# A nanobody against a C_GCAxxG_C_C family protein

The target is a C_GCAxxG_C_C family protein from Paludibacteraceae.

Target sequence: MSRKKSEEYFHVLPENLNCAQALLKGFQKEFTISDAEIEEFRAWGGGRAEGGICGALFAAERLLRQAGKPSIESEFIAATGHRNCPDIKESAFPCPHCVRIADELVEKKL

Starting nanobody, numbered sequentially along the chain: QVQLQQSGGGLVQAGGSLRLSCAASGRTSSILTTGWFRQAPGKEREFVGGITWDFGILTYADSVRGRFTISRDDAKATVYLQMNSLKPEDTAVYYCATVVPRPLRGGYDTEDIWGQGTQVTVSS

This is the structural model for those sequences.
């Protein structure tokens, strides 16, 4: 049985989670993430993480480091074209698609 | 900037149906999500349901699930709330809201743009 994917939380009302929060939410059970930590990640969406990194990638990298798994940054860039929110040109998929891609890549590494 | 024009609403007998419309104009390509909220006299505003503009993810409050349906017309940048099997407790002012990006120093967050509201009255 599959978990509810991160993209299914992205800006879904009434919670209105950003890309970083949605990524965490999609893996909440698997990583035993608290609601407080998800709320804290409000600060890291919208390109507000260091260097303008995509919030979904930022959250994904955080989870992978905690799990001792390899980075997905290269795969993410190959799929979306860029690492950073300002630079993310629309591949075939805008921000909701970046959340989907990050989620899929994390799942593959687990 | 995004502007919202609500239409629909009115008076209907219990068991009846109404369809509300929320037409967006302006920079509609920036819209992330549209939702419906309602506020009955003396009560707090409550979430009714919503739809995301990219993947079409639908969410409904438990009180309306199975009776209300949200759909959208991308060409018209319009979201609809089809309300069936209406009950007197559905009486409220209904608002649509859209979530749009808001630039910040060092990135973006979101802001809500609200419609003016429309009255729905369900008589016994």
């Amino acid at each position: 049985m599959s978990r509810k994917k991160s993209e299914e939380y992205f800006h879904v009302l009434p919670e209105n989670l950003n890309c970083a929060q949605a990524l965490l939410k999609g893996f909440q059970k698997e990583f035993t993430i608290s609601d407080a930590e998800i709320e804290e990640f409000r600060a890291w969406g919208g390109g507000r993480a260091e260097g303008g990194i995509c919030g979904a990638l930022f959250a994904a990298e955080r989870l992978l480091r905690q799990a001792g798994k390899p980075s997905i940054e290269s795969e993410f860039i190959a799929a979306t074209g860029h690492r950073n929110c300002p630079d993310i040109k629309e591949s075939a998929f805008p921000c909701p698609h970046c959340v989907r891609i990050a989620d899929e890549l994390v799942e593959k590494k687990l | 900037q995004v502007q919202l024009q609500q239409s629909g609403g009115g008076l209907v007998q219990a068991g009846g149906s109404l369809r509300l419309s929320c037409a967006a104009s302006g920079r509609t390509s920036s819209i992330l999500t549209t939702g419906w909220f309602r506020q009955a006299p003396g009560k707090e505003r409550e979430f009714v349901g919503g739809i995301t503009w990219d993947f079409g993810i639908l969410t409904y409050a438990d009180s309306v699930r199975g009776r209300f349906t949200i759909s959208r017309d991308d060409a018209k940048a319009t979201v609809y709330l089809q309300m069936n099997s209406l009950k007197p407790e559905d009486t409220a002012v209904y608002y649509c809201a859209t979530v749009v990006p808001r630039p910040l120093r060092g990135g973006y967050d979101t802001e809500d743009i609200w419609g003016q509201g429309t009255q729905v009255t369900v008589s016994s």

Every structure and every statement about binding here comes from a prediction, and none from a measurement.

## The CDRs and the neighboring framework

The first mutant combines Thr33 to Phe in CDR1 with Phe55 to Asp in CDR2, and it is predicted to bind far worse. In the parent, the best design so far, Thr33 hydrogen-bonds to the backbone of target His11 and rests against Leu13. Phe55 lies across target Glu7, Pro96, His97 and Arg100. The mutant has no reliable pose, so its contacts are unknown. Either a bulky ring at 33 or a carboxylate near target Glu7 could be responsible.

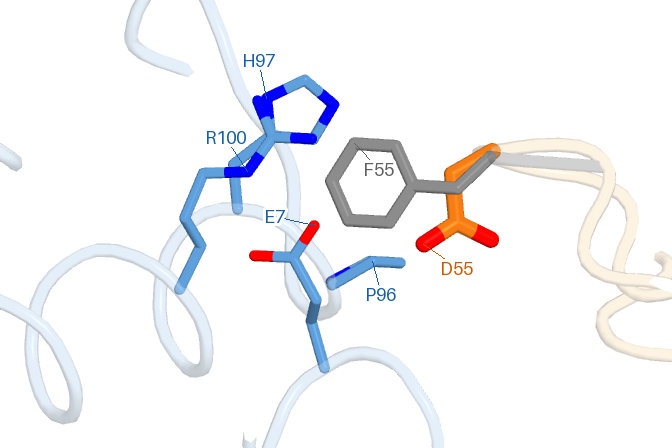
Phe55 to Asp, overlaid on the parent's pose near target Glu7, Pro96, His97 and Arg100, with the old side chain gray, the new one orange and target residues blue. Throughout, dashed lines are the polar contacts of just the one model drawn; only those that persist from model to model count as bonds in the text.

Ile57 to Asn, also in CDR2, is expected to hurt. The isoleucine sits against target Glu8 and Val12, whereas the asparagine only grazes these and Glu7. Valine offers an amide nothing to bond with through its side chain, so the likely cost is lost hydrophobic contact.

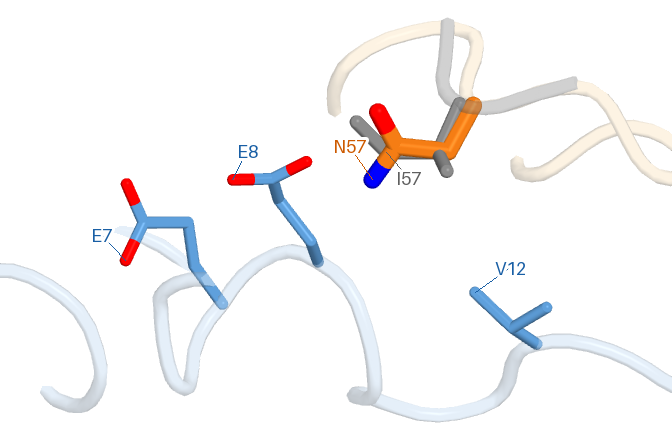
Ile57 to Asn, with target Glu7, Glu8 and Val12.

With Thr52 to His in CDR2 and Tyr108 to Thr in CDR3, the modelled interaction gets much weaker. His52 keeps the contact with target Val12 and adds a hydrogen bond to the Phe10 backbone. Thr108 keeps the main-chain bond to target Gly46 and gains a bond to Lys89, but loses the tyrosine's packing on Gly46 and its backbone bond to Arg48. Binder Thr33 also slips off target Leu13, and binder Ile57 off Val12. The new polar contacts apparently cannot pay for the disturbed fit, though the blame cannot be divided between the mutations.

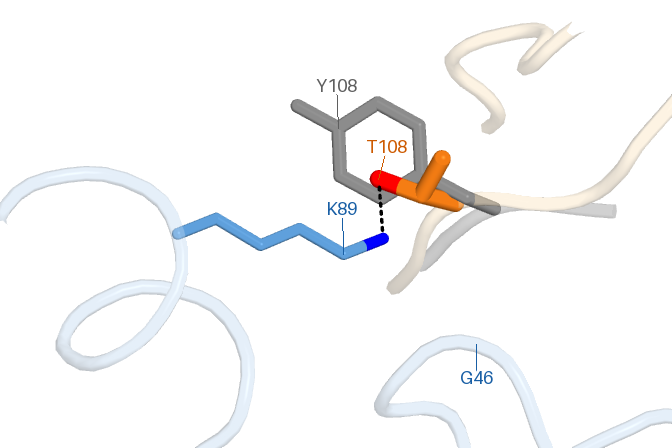
Tyr108 to Thr, with target Gly46 and Lys89.

Changing Leu32 to Ser and Thr33 to Ile in CDR1 is computed to be strongly unfavorable. Both parent residues engage target His11, Leu32 by packing and Thr33 through its backbone. Serine removes most of the first side chain and isoleucine removes the hydroxyl of the second. That may loosen the hold on this loop, but the model finds no dependable placement to check it against.

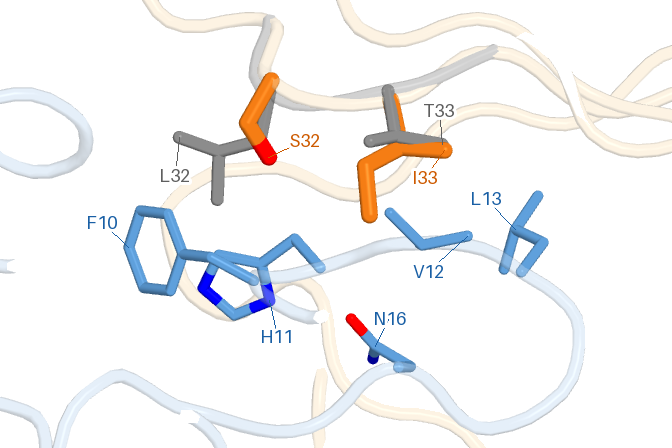
Leu32 to Ser and Thr33 to Ile, overlaid on the parent's pose beside target Phe10, His11, Val12, Leu13 and Asn16.

For Gly35 to Glu at the end of CDR1, together with Gly106 to Gln in CDR3, the predicted effect is strongly negative. Gly35 just reaches target Leu13, and Gly106 skims target Gly47 and Arg48. Again no trustworthy pose emerges. Binder Thr33, Phe37 and Phe47 already surround Leu13, so a glutamate at 35 may put bulk and charge into a snug, largely nonpolar site.

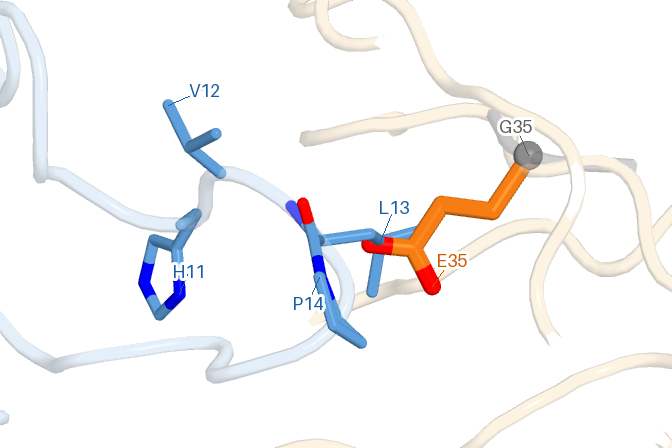
Gly35 to Glu, overlaid on the parent's pose near target His11, Val12, Leu13 and Pro14.

## CDR2, CDR1 and the target's proline patch

Asp54 to Tyr in CDR2 is predicted to bind better. The aspartate touches only target Pro96, while the tyrosine covers Pro94 as well. Proline rings stack well against aromatic faces and offer little to a carboxylate, which probably explains the gain, even though binder Phe55 loses touch with target His97. This mutant becomes the parent.

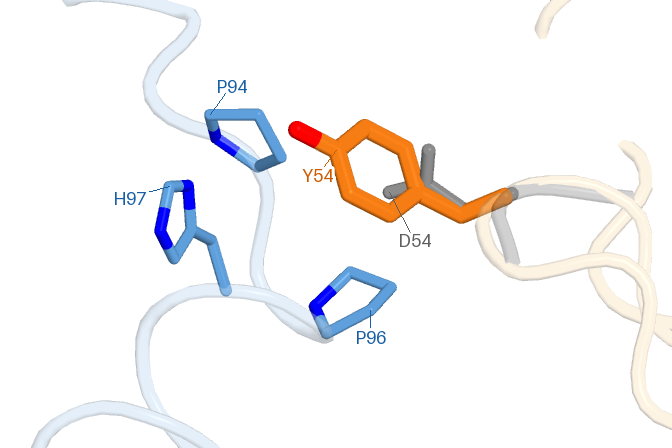
Asp54 to Tyr, with target Pro94, Pro96 and His97.

Thr52 to Asn, on its own, is expected to hurt badly. Like the threonine, the asparagine contacts target Val12, and it adds hydrogen bonds to the backbone of Phe10 and His11. Elsewhere, binder Pro101 picks up target Ile88, but Phe55 leaves target Arg100 and Tyr108 leaves target Lys89. These contacts do not fully account for so large a drop. As with histidine earlier, a longer polar side chain at 52 may reach the target backbone only by shifting the binder.

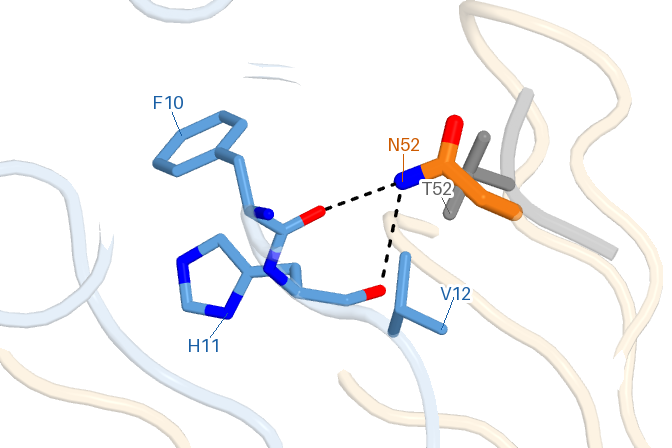
Thr52 to Asn, with target Phe10, His11 and Val12.

Pairing Leu32 to Tyr with Thr110 to Ser in CDR3 leaves predicted binding about the same. Tyr32 extends the leucine's contact from target His11 to Phe10 and hydrogen-bonds to Lys89. Meanwhile Ser110 loses the threonine's bond to target Asn16, and binder Thr33 trades its bond to the His11 backbone for simple packing. Gains and losses may cancel, and neither mutation is kept.

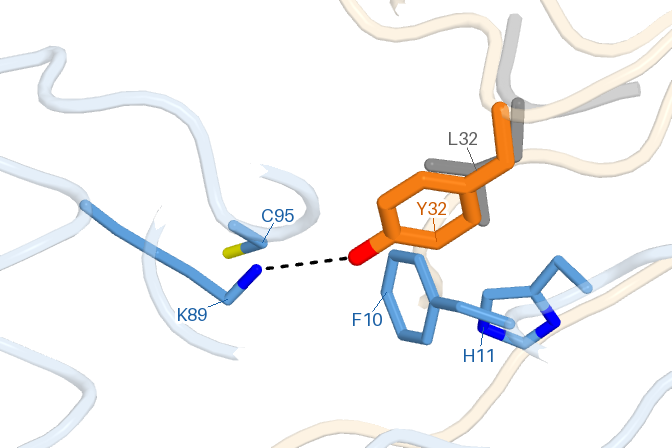
Leu32 to Tyr, with target Phe10, His11, Lys89 and Cys95.

The mutant carrying Thr33 to Gln and Tyr54 to Trp is computed to be very unfavorable. It replaces the small residue against target His11 and Leu13 and enlarges the ring on Pro94 and Pro96, and its pose is too uncertain to read. Phe, Ile and Gln at 33 have now all accompanied this result. That casts suspicion on the position, although each came with a second mutation.

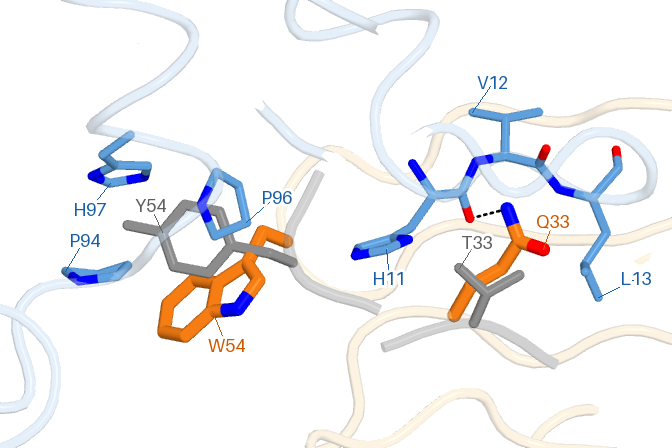
Thr33 to Gln and Tyr54 to Trp, with target His11, Val12, Leu13, Pro94, Pro96 and His97.

## Position 55 and the end of CDR3

The modelled interaction gets weaker with Phe55 to Thr and Asp109 to Phe. Thr55 still touches target Glu7 and Pro96 but no longer reaches Arg100. In CDR3, Phe109 lies against target Arg48, which the aspartate only brushed. The smaller residue at 55 is a plausible cause, but so is the loss of a negative charge near Arg48.

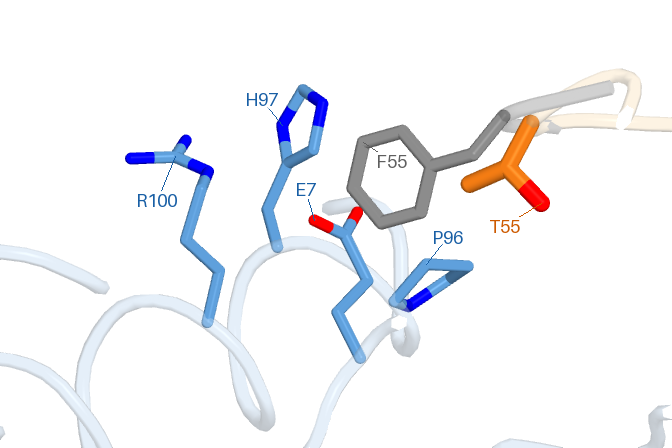
Phe55 to Thr, with target Glu7, Pro96, His97 and Arg100.

Thr110 to Asp is computed to be roughly neutral. The aspartate preserves the hydrogen bond to target Asn16, so it seems to do the same job as the threonine. Binder Thr33 gains contact with target His11, and Tyr108 with target Cys85, to no evident benefit. The parent is unchanged.

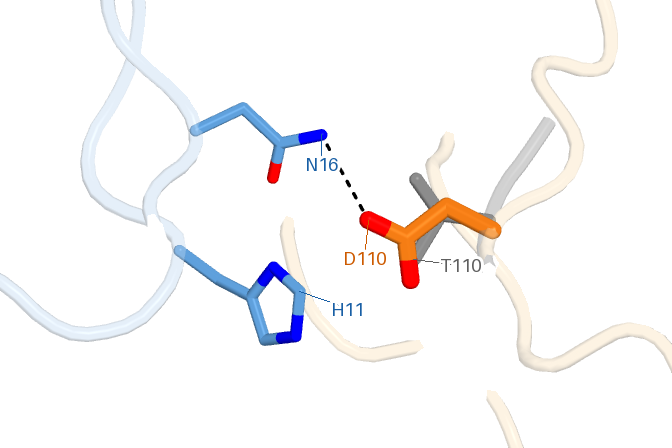
Thr110 to Asp, with target His11 and Asn16.

Thr34 to Lys in CDR1 plus Phe55 to Met has a negative predicted effect. Position 34 stays at the fringe of target Leu13, though framework Phe37 loses its contact with that leucine. Met55 keeps target Pro96 but gives up Glu7 and Arg100. Taken with the threonine mutant, this suggests that the site prefers a broad, flat ring, although Lys34 may share the cost.

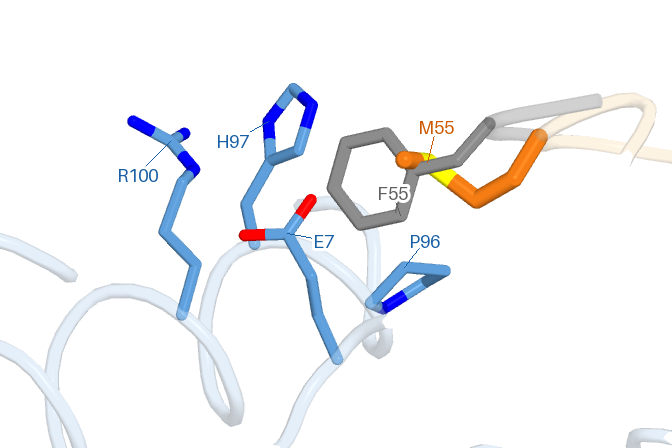
Phe55 to Met, with target Glu7, Pro96, His97 and Arg100.

Leu32 to Tyr returns, now with Phe55 to Tyr, and the pair is expected to help. Tyr55 retains the ring's contacts with target Glu7, Pro96 and Arg100 and adds a hydrogen bond to His97. Tyr32 again lies against target Phe10 and His11 and bonds to Lys89. The predicted gain comes despite binder Thr33 and Thr110 losing their bonds to target His11 and Asn16, respectively. Since Tyr32 brought no net change alongside Ser110, the hydroxyl at 55 is a tempting explanation, but neither tyrosine is tested alone. Both pass into the new parent.

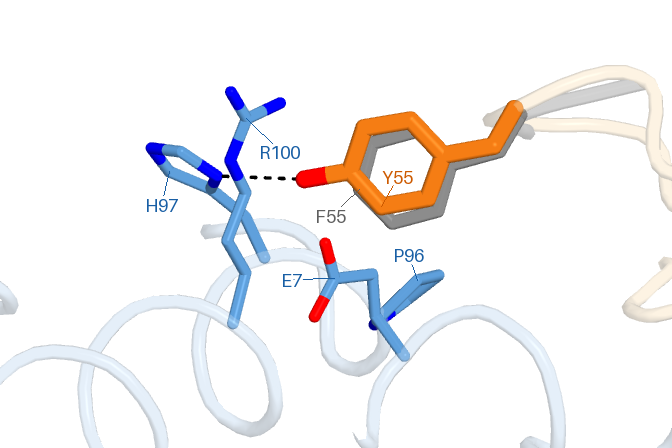
Phe55 to Tyr, with target Glu7, Pro96, His97 and Arg100.

## CDR3 and the target's loops

Gly106 to Leu with Thr110 to Asp is computed to be favorable. Leu106 makes only glancing contact with target Arg48, much as the glycine did. Asp110 settles against target His11, where the threonine had become peripheral, and binder Thr33 recovers its bond to the His11 backbone. A better seated His11 loop may be the reason. However, Asp110 was neutral in an earlier parent, so the gain could depend on Leu106 or on the new tyrosines. Both mutations are carried forward.

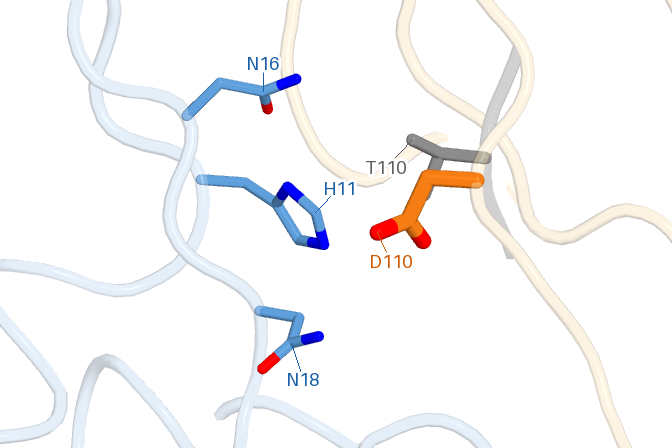
Thr110 to Asp, with target His11, Asn16 and Asn18.

The combination of Gly35 to Tyr and Ile57 to Arg is predicted to bind much worse. No credible pose is found. A tyrosine at 35 may crowd target Leu13, as glutamate may have done before. Arginine at 57 might seem to suit target Glu7 and Glu8, but it replaces the compact hydrophobic side chain on Val12. Either change could be at fault.

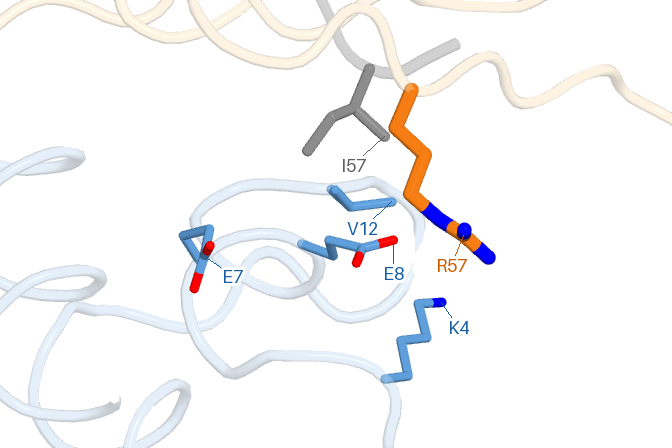
Ile57 to Arg, with target Lys4, Glu7, Glu8 and Val12.

Leu106 to Met and Gly107 to Asn make no appreciable difference to the modelled interaction. Met106 remains marginal, now near target Pro86. Asn107 presses more closely on target Gly47 and Arg48 than the glycine did, while binder Val99 loses target Asn16. This edge of CDR3 appears tolerant, and the parent stands.

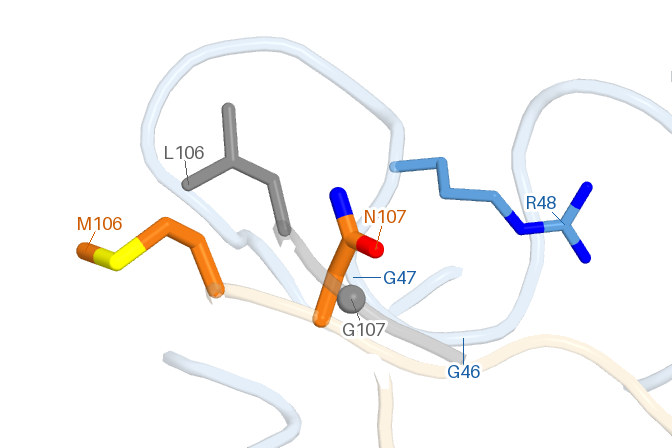
Leu106 to Met and Gly107 to Asn, with target Gly46, Gly47 and Arg48.

## The interface as a whole

The best design carries Leu32 to Tyr, Asp54 to Tyr, Phe55 to Tyr, Gly106 to Leu and Thr110 to Asp. It is predicted to bind far better than the starting nanobody, and its interface is modelled with confidence.

Final sequence: QVQLQQSGGGLVQAGGSLRLSCAASGRTSSIYTTGWFRQAPGKEREFVGGITWYYGILTYADSVRGRFTISRDDAKATVYLQMNSLKPEDTAVYYCATVVPRPLRLGYDDEDIWGQGTQVTVSS

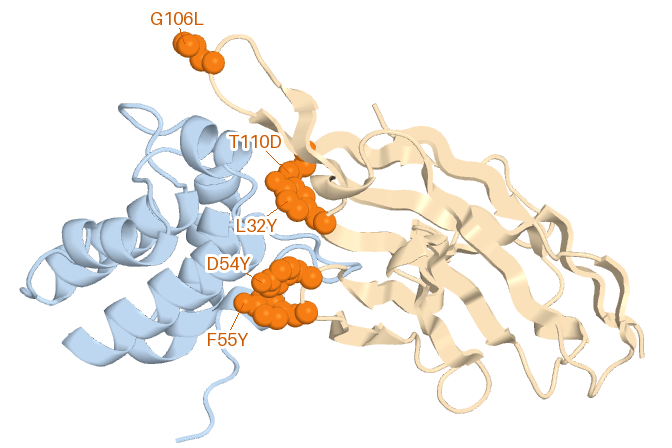
The final complex, with the target pale blue, the binder pale orange and the side chains that differ from the start as orange spheres.

The predictions favor aromatic rings on the target's proline patch. Binder Tyr54 covers Pro94 and Pro96, and is the only improvement traced to a single mutation. Tyr55 spans target Glu7 and Pro96 and bonds to His97, and every mutant lacking a ring at 55 is predicted to bind worse. Tyr32 adds similar chemistry against target Phe10, His11, Cys95 and Lys89.

Along the target's loop from His11 to Pro14, they favor a close fit: Thr33, Gly35 and Thr52 kept small, hydrophobic Ile57 on Val12, and framework Phe37 and Phe47 around Leu13. In CDR3, the favored design keeps Tyr108 bonded through its backbone to target Gly46 and Arg48, with Val99 on Asn16 and Asp110 against His11, while 106 and 107 allow some variation.

The predictions argue against polar replacements at 57, longer polar side chains at 52 and, less certainly, added bulk at 33 or 35. On this target, an extra hydrogen bond looks useful only when the surrounding packing survives.